# Designing a minibinder against a transposase

The transposase surface covered by this binder is mostly helical. One long helix offers a strip of hydrophobic side chains with acidic residues near both ends, and beside it lie a second helix, short stretches of strand and a loop.

Target sequence: MPPLARVSLFVDLCTSLICSARLAAWNIGEQTLAEEQLPEVITQMRSLNQEKLLFIYDRGYPSVKFIQQHYDLGVDFIFRLQKRNYSKLWEQILSGELDFDFILENEKLKNKMKGQKVRVIVLTLANGETEVLVTSLFDREKFTLEDISKAYVLRWHIEECYKRLKVGAELENFSGVNLEAVLQEFWANLVMCNILSLHMCDAQGPWNPDQISEYRLNFSVLFGVMRQKLYQV

The binder is an 82-residue design with three helices.

Starting sequence: SQRKRLRKQFQLNLVSILPGMSESNKKNGFDDEEIVRRVFSTVKSFLEDRFGDSDKEKLSSLIEIVDRERDELLDYIRRRNR

Co-folded model of the target and the binder:
């Protein structure tokens, strides 16, 4: 059975709090949802005096347009690229370069959309697969390849935690008999996740973002942007 | 202070999803306060299912948080509607 909807989540990686969630019809891309969520999340965090923000994304999110939006809004990013995109970039990767600056262009809209400068990082995963990240973090002395890799691994940890939690399973296999019941279960699951995250921070003693500043790359908040699928049972 | 920031962050998230909760459930005749009570009641049920037999102290702590945050959100709704 096809999914009922796509779910786009913005999660604070250090606290595990879900800070934004959106639902859309299955045919609406995750990038479109994230484009709508990003300004709202930024406004929310800055109202809490969290000024320096880093957003970390899975595959399917990167585009020249979305990168431009991050630069326009004054926030930083780490994107993971898919193998099939950006042929000129992949030629340079195949030449053996592992950490370089690049102008990322939309090959179809080249004359209508200016290319965006990014830093490209090429990683070999434990399973032998190649992982390509693009980021706005150009200062190599401040942001080493290892620092960026560690930040990206934190996103994977939170994603795996949600897969193991009842919330992740129920988002994919809702038992509700109608759409309204499914949406109420969805919102209740989001609230439950955040109650658990808040309790975990309390139970572990002083959860202090300042004490983990090196894991945050001197950012106020690191966000993982995650996708989930919502199925009607 | 760190806990205060985290709690405020959590509250802003709840406020940001409230319009979606209200719009979906207004078709069923529920007002904003009833929607909040139903959602938070469902949260308690989920927590009881997960922790009720295995960790009653954790469940008690979680219920305390749920009740506090529900009441805070209801207070927000009442202030907004004045």
């Amino acid at each position: 059975m096809p999914p009922l909807a796509r779910v786009s989540l913005f999660v604070d990686l250090c606290t595990s709090l879900i800070c934004s969630a959106r639902l859309a019809a299955w045919n609406i891309g995750e990038q479109t949802l994230a484009e709508e969520q990003l300004p709202e999340v930024i406004t929310q965090m800055r109202s809490l005096n969290q000024e320096k923000l880093l957003f970390i994304y899975d595959r399917g999110y990167p585009s020249v347009k979305f990168i431009q939006q991050h630069y326009d809004l004054g926030v930083d990013f780490i994107f993971r690229l898919q193998k099939r995109n950006y042929s000129k970039l992949w030629e340079q990767i195949l030449s053996g370069e592992l950490d370089f600056d690049f102008i990322l262009e939309n090959e179809k809209l080249k004359n209508k959309m200016k290319g965006q400068k990014v830093r490209v990082i090429v990683l070999t995963l434990a399973n032998g697969e190649t992982e390509v990240l693009v980021t706005s973090l150009f200062d190599r002395e401040k942001f080493t390849l290892e620092d960026i890799s560690k930040a990206y691994v934190l996103r994977w940890h939170i994603e795996e935690c949600y897969k193991r939690l009842k919330v992740g399973a129920e988002l994919e296999n809702f038992s509700g008999v109608n759409l309204e019941a499914v949406l109420q279960e969805f919102w209740a699951n989001l609230v439950m996740c955040n109650i658990l995250s808040l309790h975990m921070c309390d139970a572990q003693g002083p959860w202090n973002p300042d004490q983990i500043s090196e894991y945050r790359l001197n950012f106020s908040v690191l966000f993982g942007v995650m996708r989930q699928k919502l199925y009607q049972v | 202070s760190q806990r205060k920031r985290l709690r405020k962050q959590f509250q802003l998230n709840l406020v940001s999803i409230l319009p979606g909760m209200s719009e979906s459930n207004k078709k069923n005749g529920f007002d904003d306060e009833e929607i909040v009570r139903r959602v938070f009641s469902t949260v308690k049920s989920f927590l009881e299912d997960r922790f009720g037999d295995s960790d009653k102290e954790k469940l008690s702590s979680l219920i305390e948080i749920v009740d506090r945050e529900r009441d805070e959100l209801l207070d927000y709704i009442r202030r907004r509607n004045r």

At the outset, binder helices 2 and 3 lie along the target's strip from A188 to H199, while helix 1 also reaches across to D12, L17 and L48. All structures and outcomes here are computed rather than measured, so however reasonable an effect on binding looks, it remains a prediction. Each step mutates the current lead, the best design so far, and is compared with it.

Step 1. The binder receives F10L/N28F/F46K/L47F. Beforehand, F10 touches target L17, N194, I195 and L198, N28 has no lasting partner, F46 lies against A188, N189 and M192, and L47 meets M192. The calculation favors the set, which becomes the current lead. K46 forms a salt bridge with target E185 and a hydrogen bond to N189, F47 spreads over M192, I195 and L196, and F28 reaches E180, while L10 keeps N194 and L198. Binder R38 also pairs with target E180. A charge at the polar rim and a larger ring on the hydrophobic strip both make chemical sense, though no single mutation can be credited.

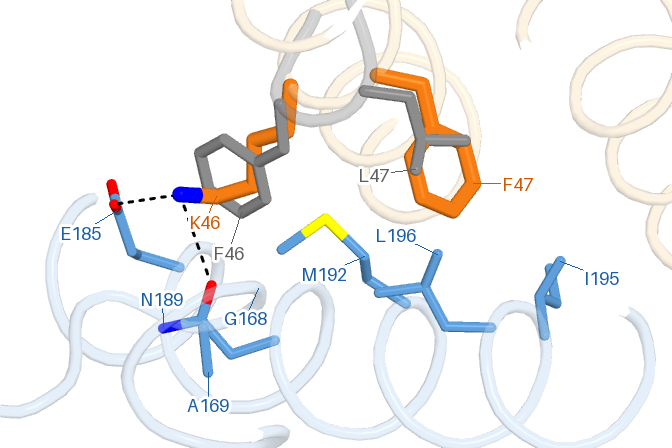
F46K and L47F, with old side chains in gray and new ones in orange, beside target E185, N189, M192, I195 and L196 in blue. These views use one predicted model apiece and draw its polar contacts as dashes; the text follows the consensus of the predictions, so the two can differ.

Step 2. Q9H replaces a glutamine that hydrogen-bonds to target D12 and rests against L17 and L48. The calculation has no real preference, so Q9 stays. Histidine touches D12, L17, C19, M45 and L48 without that hydrogen bond, and the broader packing may offset its loss.

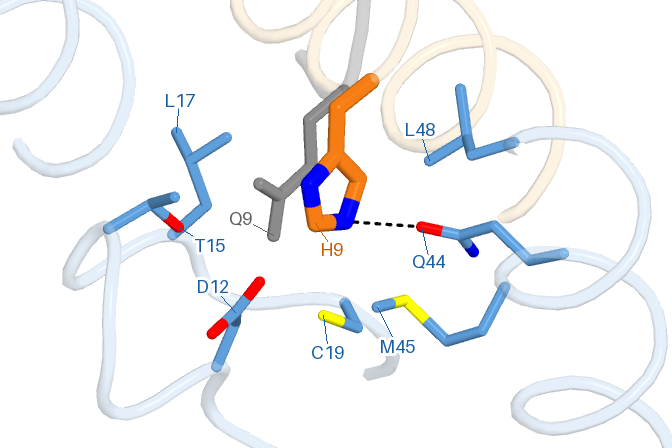
Q9H among target D12, L17, C19, M45 and L48.

Step 3. In G20P/N25S/F28M/F47Q, the original G20 and N25 graze target W187, F28 leans on E180, and F47 covers M192, I195 and L196. This variant is disfavored and set aside. P20 gains packing against W187, but S25 and M28 hold no contact and Q47 retains only M192. A polar amide probably covers the hydrophobic strip less well than a phenyl ring, although the other mutations may contribute.

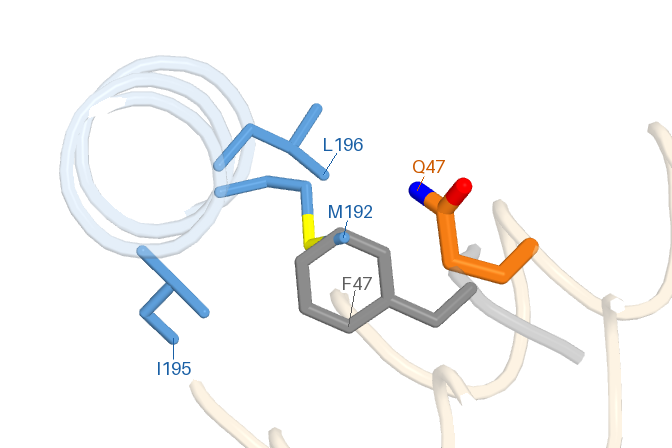
F47Q opposite target M192, I195 and L196.

Step 4. F30L alters a binder loop residue that sits against target E180. The result is essentially a tie, and the lead is unchanged. Leucine loses that contact while helix 1 picks up a little packing elsewhere, suggesting that the ring's contribution is small or easily replaced.

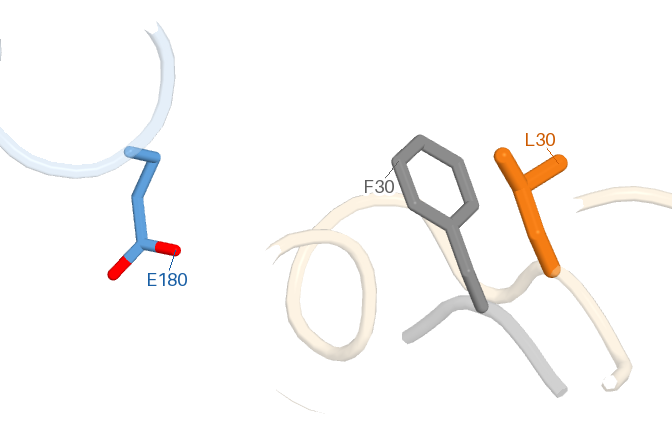
F30L next to target E180.

Step 5. R5K exchanges one positive side chain for another where arginine brushes target L48 and Q50. The calculation is indifferent, and R5 remains. Lysine only skims L48, so there seems little to gain or lose in this swap.

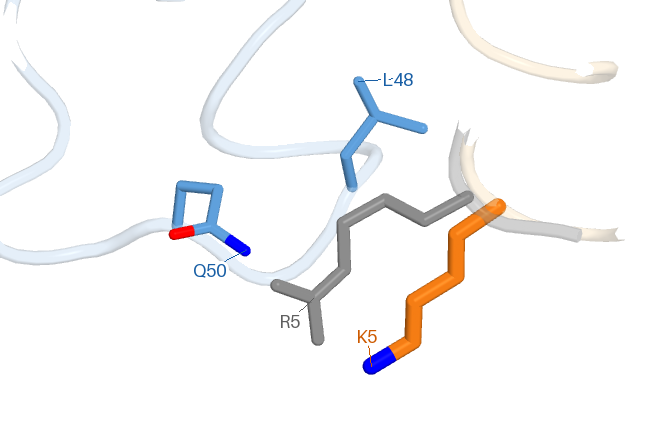
R5K near target L48 and Q50.

Step 6. R5M/V39K/K46H/F47I changes that same arginine along with V39, which sits on target W187 and A188, K46, which bonds to E185 and N189, and F47, which covers M192, I195 and L196. The calculation strongly disfavors the combination, and it is dropped. No reliable bound arrangement emerges, so there are no new contacts to read. One plausible cause is that K39 forces a charge into a hydrophobic contact, but losing the lysine at 46 or the ring at 47 could also matter.

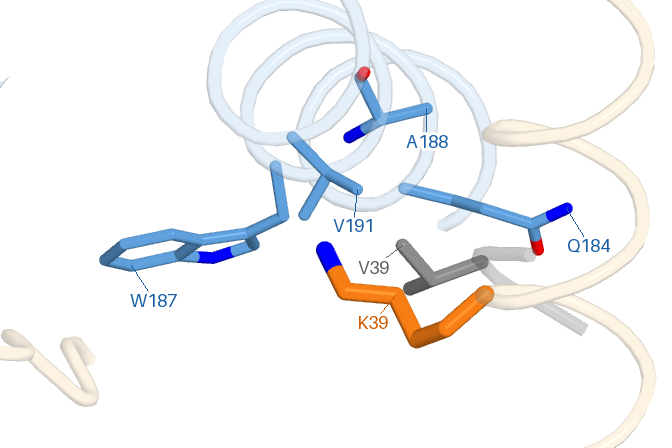
V39K, with the variant laid onto the earlier design's pose, beside target Q184, W187, A188 and V191.

Step 7. R50L removes a charged side chain that lightly touches target M192. It is neither favored nor disfavored, and the lead keeps R50. Leucine makes equally faint contact, so its hydrophobic surface presumably goes unused.

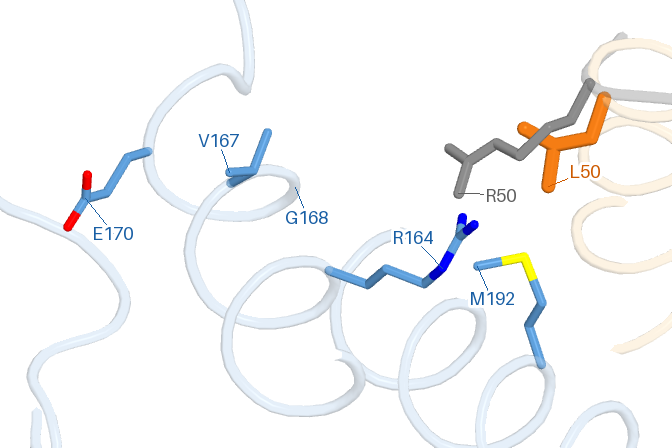
R50L with target R164, E170 and M192.

Step 8. P19A/K58L changes a helix 1 proline with no stable target contact and a helix 3 lysine lying against target H199. The pair is favored by the calculation and carried forward. A19 still has no partner and L58 still meets H199. Elsewhere, binder N13 gains a hydrogen bond to target Q44 and binder S24 settles against W187, while binder S61 loses its bond to H199. Alanine may make the helix more regular, and leucine may suit the face of the histidine ring, but the two effects cannot be separated.

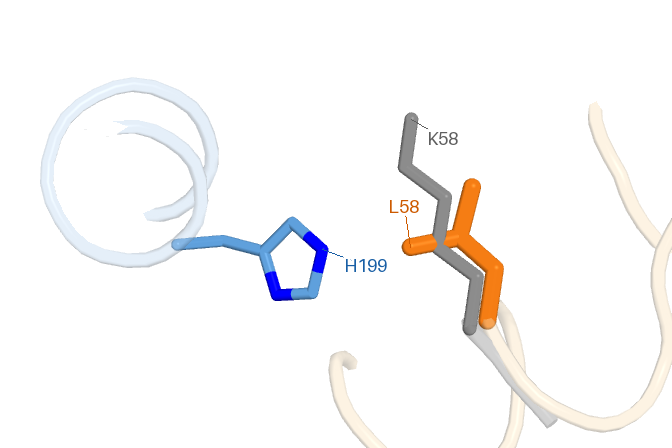
K58L beside target H199.

Step 9. V43A shortens a side chain nestled against target A188, V191 and M192. The prediction hardly moves, and valine is retained. Alanine reaches only A188, and binder L14 loses V191, though K46 adds packing on target E185. The contacts do not explain why so central a loss is tolerated.

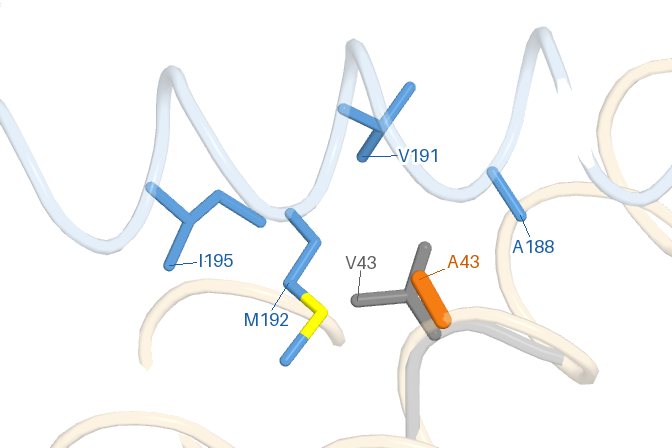
V43A facing target A188, V191, M192 and I195.

Step 10. K8T/Q9F/L12K/K27I reworks helix 1. K8, Q9 and L12 all touch target L48, with Q9 also engaging D12 and L17 and L12 meeting Q44, while K27 just reaches L179. The calculation disfavors the set, leaving the lead as it is. F9 and K12 keep only L48, T8 and I27 make marginal contact, and binder S16 loses its hydrogen bond to target E40. Thinner packing and lost hydrogen bonds probably share the blame.

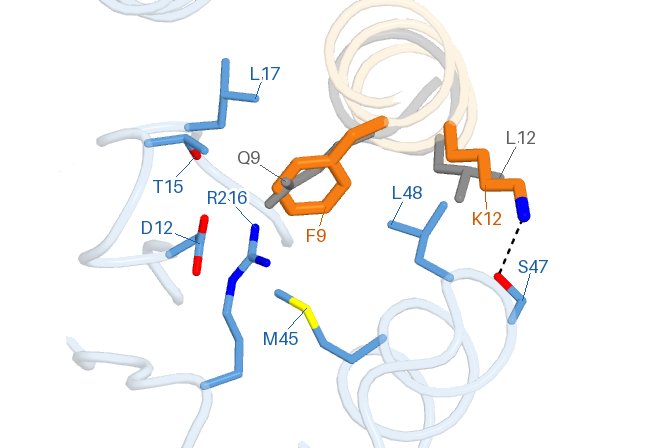
Q9F and L12K near target D12, L17, M45 and L48.

Step 11. Before R3K/R5N/N25Q/F28W, R3 forms a salt bridge with target D202, R5 touches Q50, N25 grazes W187, and F28 lies on L179, E180 and L183. The variant comes out level with the lead and is not adopted. K3 loses the salt bridge, N5 and Q25 make only glancing contacts, and W28 keeps the same partners as phenylalanine. Position 28 appears to accept either ring, and the bridge to D202 may be dispensable.

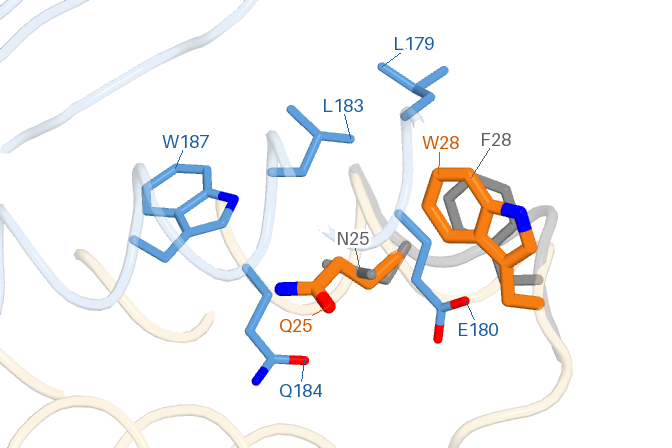
F28W and N25Q alongside target L179, E180, L183, Q184 and W187.

Step 12. R5V/Q9K/L12Q/R50W replaces R5 at target Q50, Q9 at D12, L17 and L48, L12 at Q44 and L48, and R50, which in this lead hydrogen-bonds to the backbone of L165. These mutations are disfavored and discarded. The new contacts look reasonable: K9 forms a salt bridge with D12, Q12 bonds to S47, and W50 rests on M192. However, position 9 loses L17, position 12 loses Q44, and the hydrogen bonds from binder N13, S16 and R50 to target Q44, E40 and L165 disappear. The losses apparently outweigh the gains.

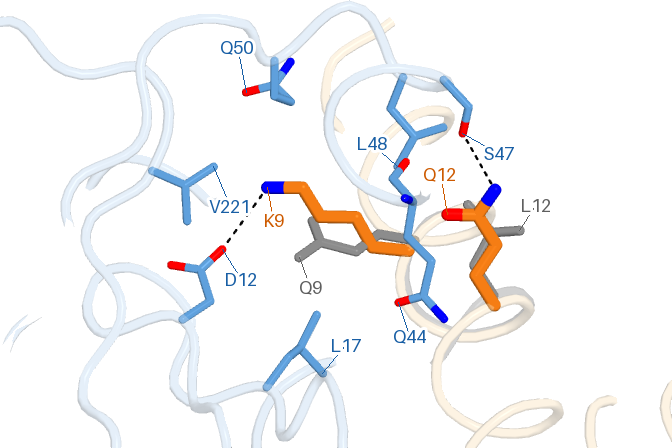
Q9K and L12Q with target D12, L17, Q44, S47 and L48.

Step 13. Q9L/R38N/K46L/R50Y changes four polar residues: Q9 bonds to target D12, R38 to E180, K46 to E185 and N189, and R50 to the L165 backbone. The calculation disfavors this variant, so the lead stands. Every replacement finds packing, L9 on L17, M45 and L48, N38 on Q184, L46 on A188, N189 and M192, and Y50 on M192. Yet the old salt bridges and hydrogen bonds are gone, and packing seems a poor substitute beside these acidic target residues.

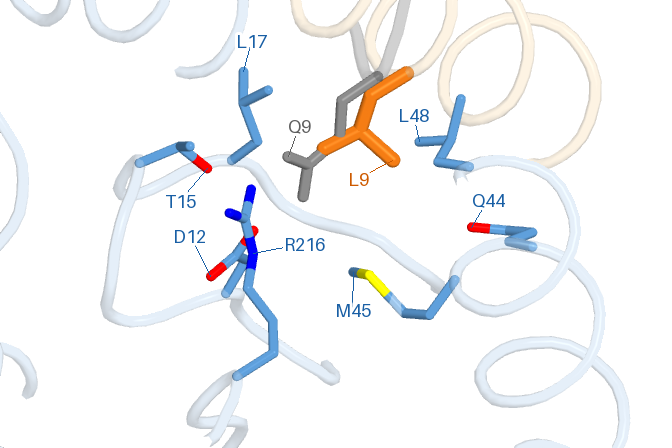
Q9L surrounded by target D12, L17, M45 and L48.

Step 14. N13S acts on an asparagine that touches target I18 and C19 and hydrogen-bonds to Q44. Serine is favored by the calculation and enters the lead. It makes only light contact with L17, I18, C19, Q44 and N194, so direct contacts do not account for the gain. A smaller side chain may relieve crowding, or bury less polar surface.

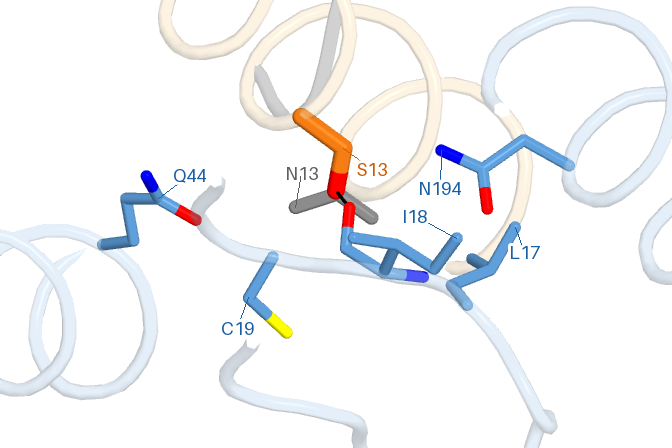
N13S amid target L17, I18, C19, Q44 and N194.

Step 15. Q2S/Q9H changes Q2, which touches target P206, and Q9, which now hydrogen-bonds to both D12 and T15 while contacting L17 and L48. The calculation finds little difference, and neither mutation is kept. S2 lets go of the target, and H9 makes the same contacts as in step 2, again seeming to trade hydrogen bonding for packing.

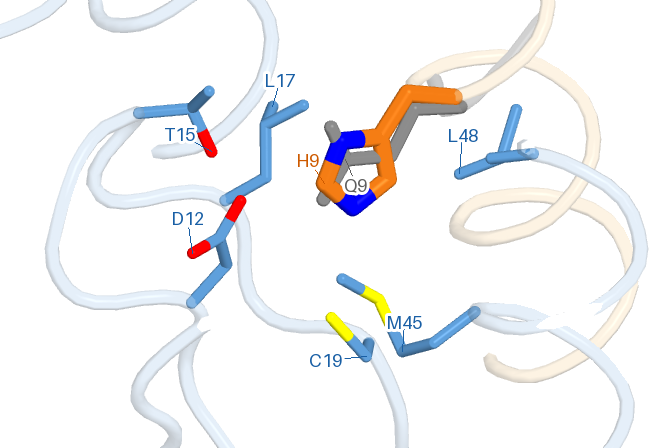
Q9H beside target D12, T15, L17, C19, M45 and L48.

The best design overall is the lead from step 14, which carries F10L/N13S/P19A/N28F/F46K/L47F/K58L. The calculation strongly favors it over the start and models its interface with confidence.

Final sequence: SQRKRLRKQLQLSLVSILAGMSESNKKFGFDDEEIVRRVFSTVKSKFEDRFGDSDKELLSSLIEIVDRERDELLDYIRRRNR

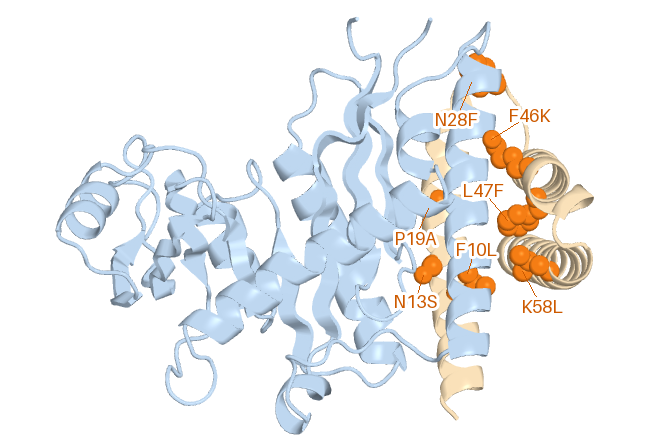
The whole final complex, with the target in pale blue, the binder in pale orange and side chains that differ from the start as orange spheres.

What does this target want from a binder? The predictions favor hydrophobic cover for its long helix from W187 to H199, supplied by binder L10, V39, F47, L58, L62 and their neighbors. An aromatic ring at 28 fits near target L179 and L183, and position 43 accepts valine or alanine. Around that core, they favor positive side chains at binder 38, 46 and 50, facing target E180, E185 and E170. On helix 1, the predicted preference is for glutamine or histidine at 9, leucine at 12, and serine over asparagine at 13, the only gain traced to a single mutation.

The predictions argue against charged or polar side chains at 39 and 47, against giving up the packing at 9 and 12, and against trading the rim's polar bonds for hydrophobic contact. Each of these cautions comes from mutations made in groups, so it is firmer for the pattern than for any one residue.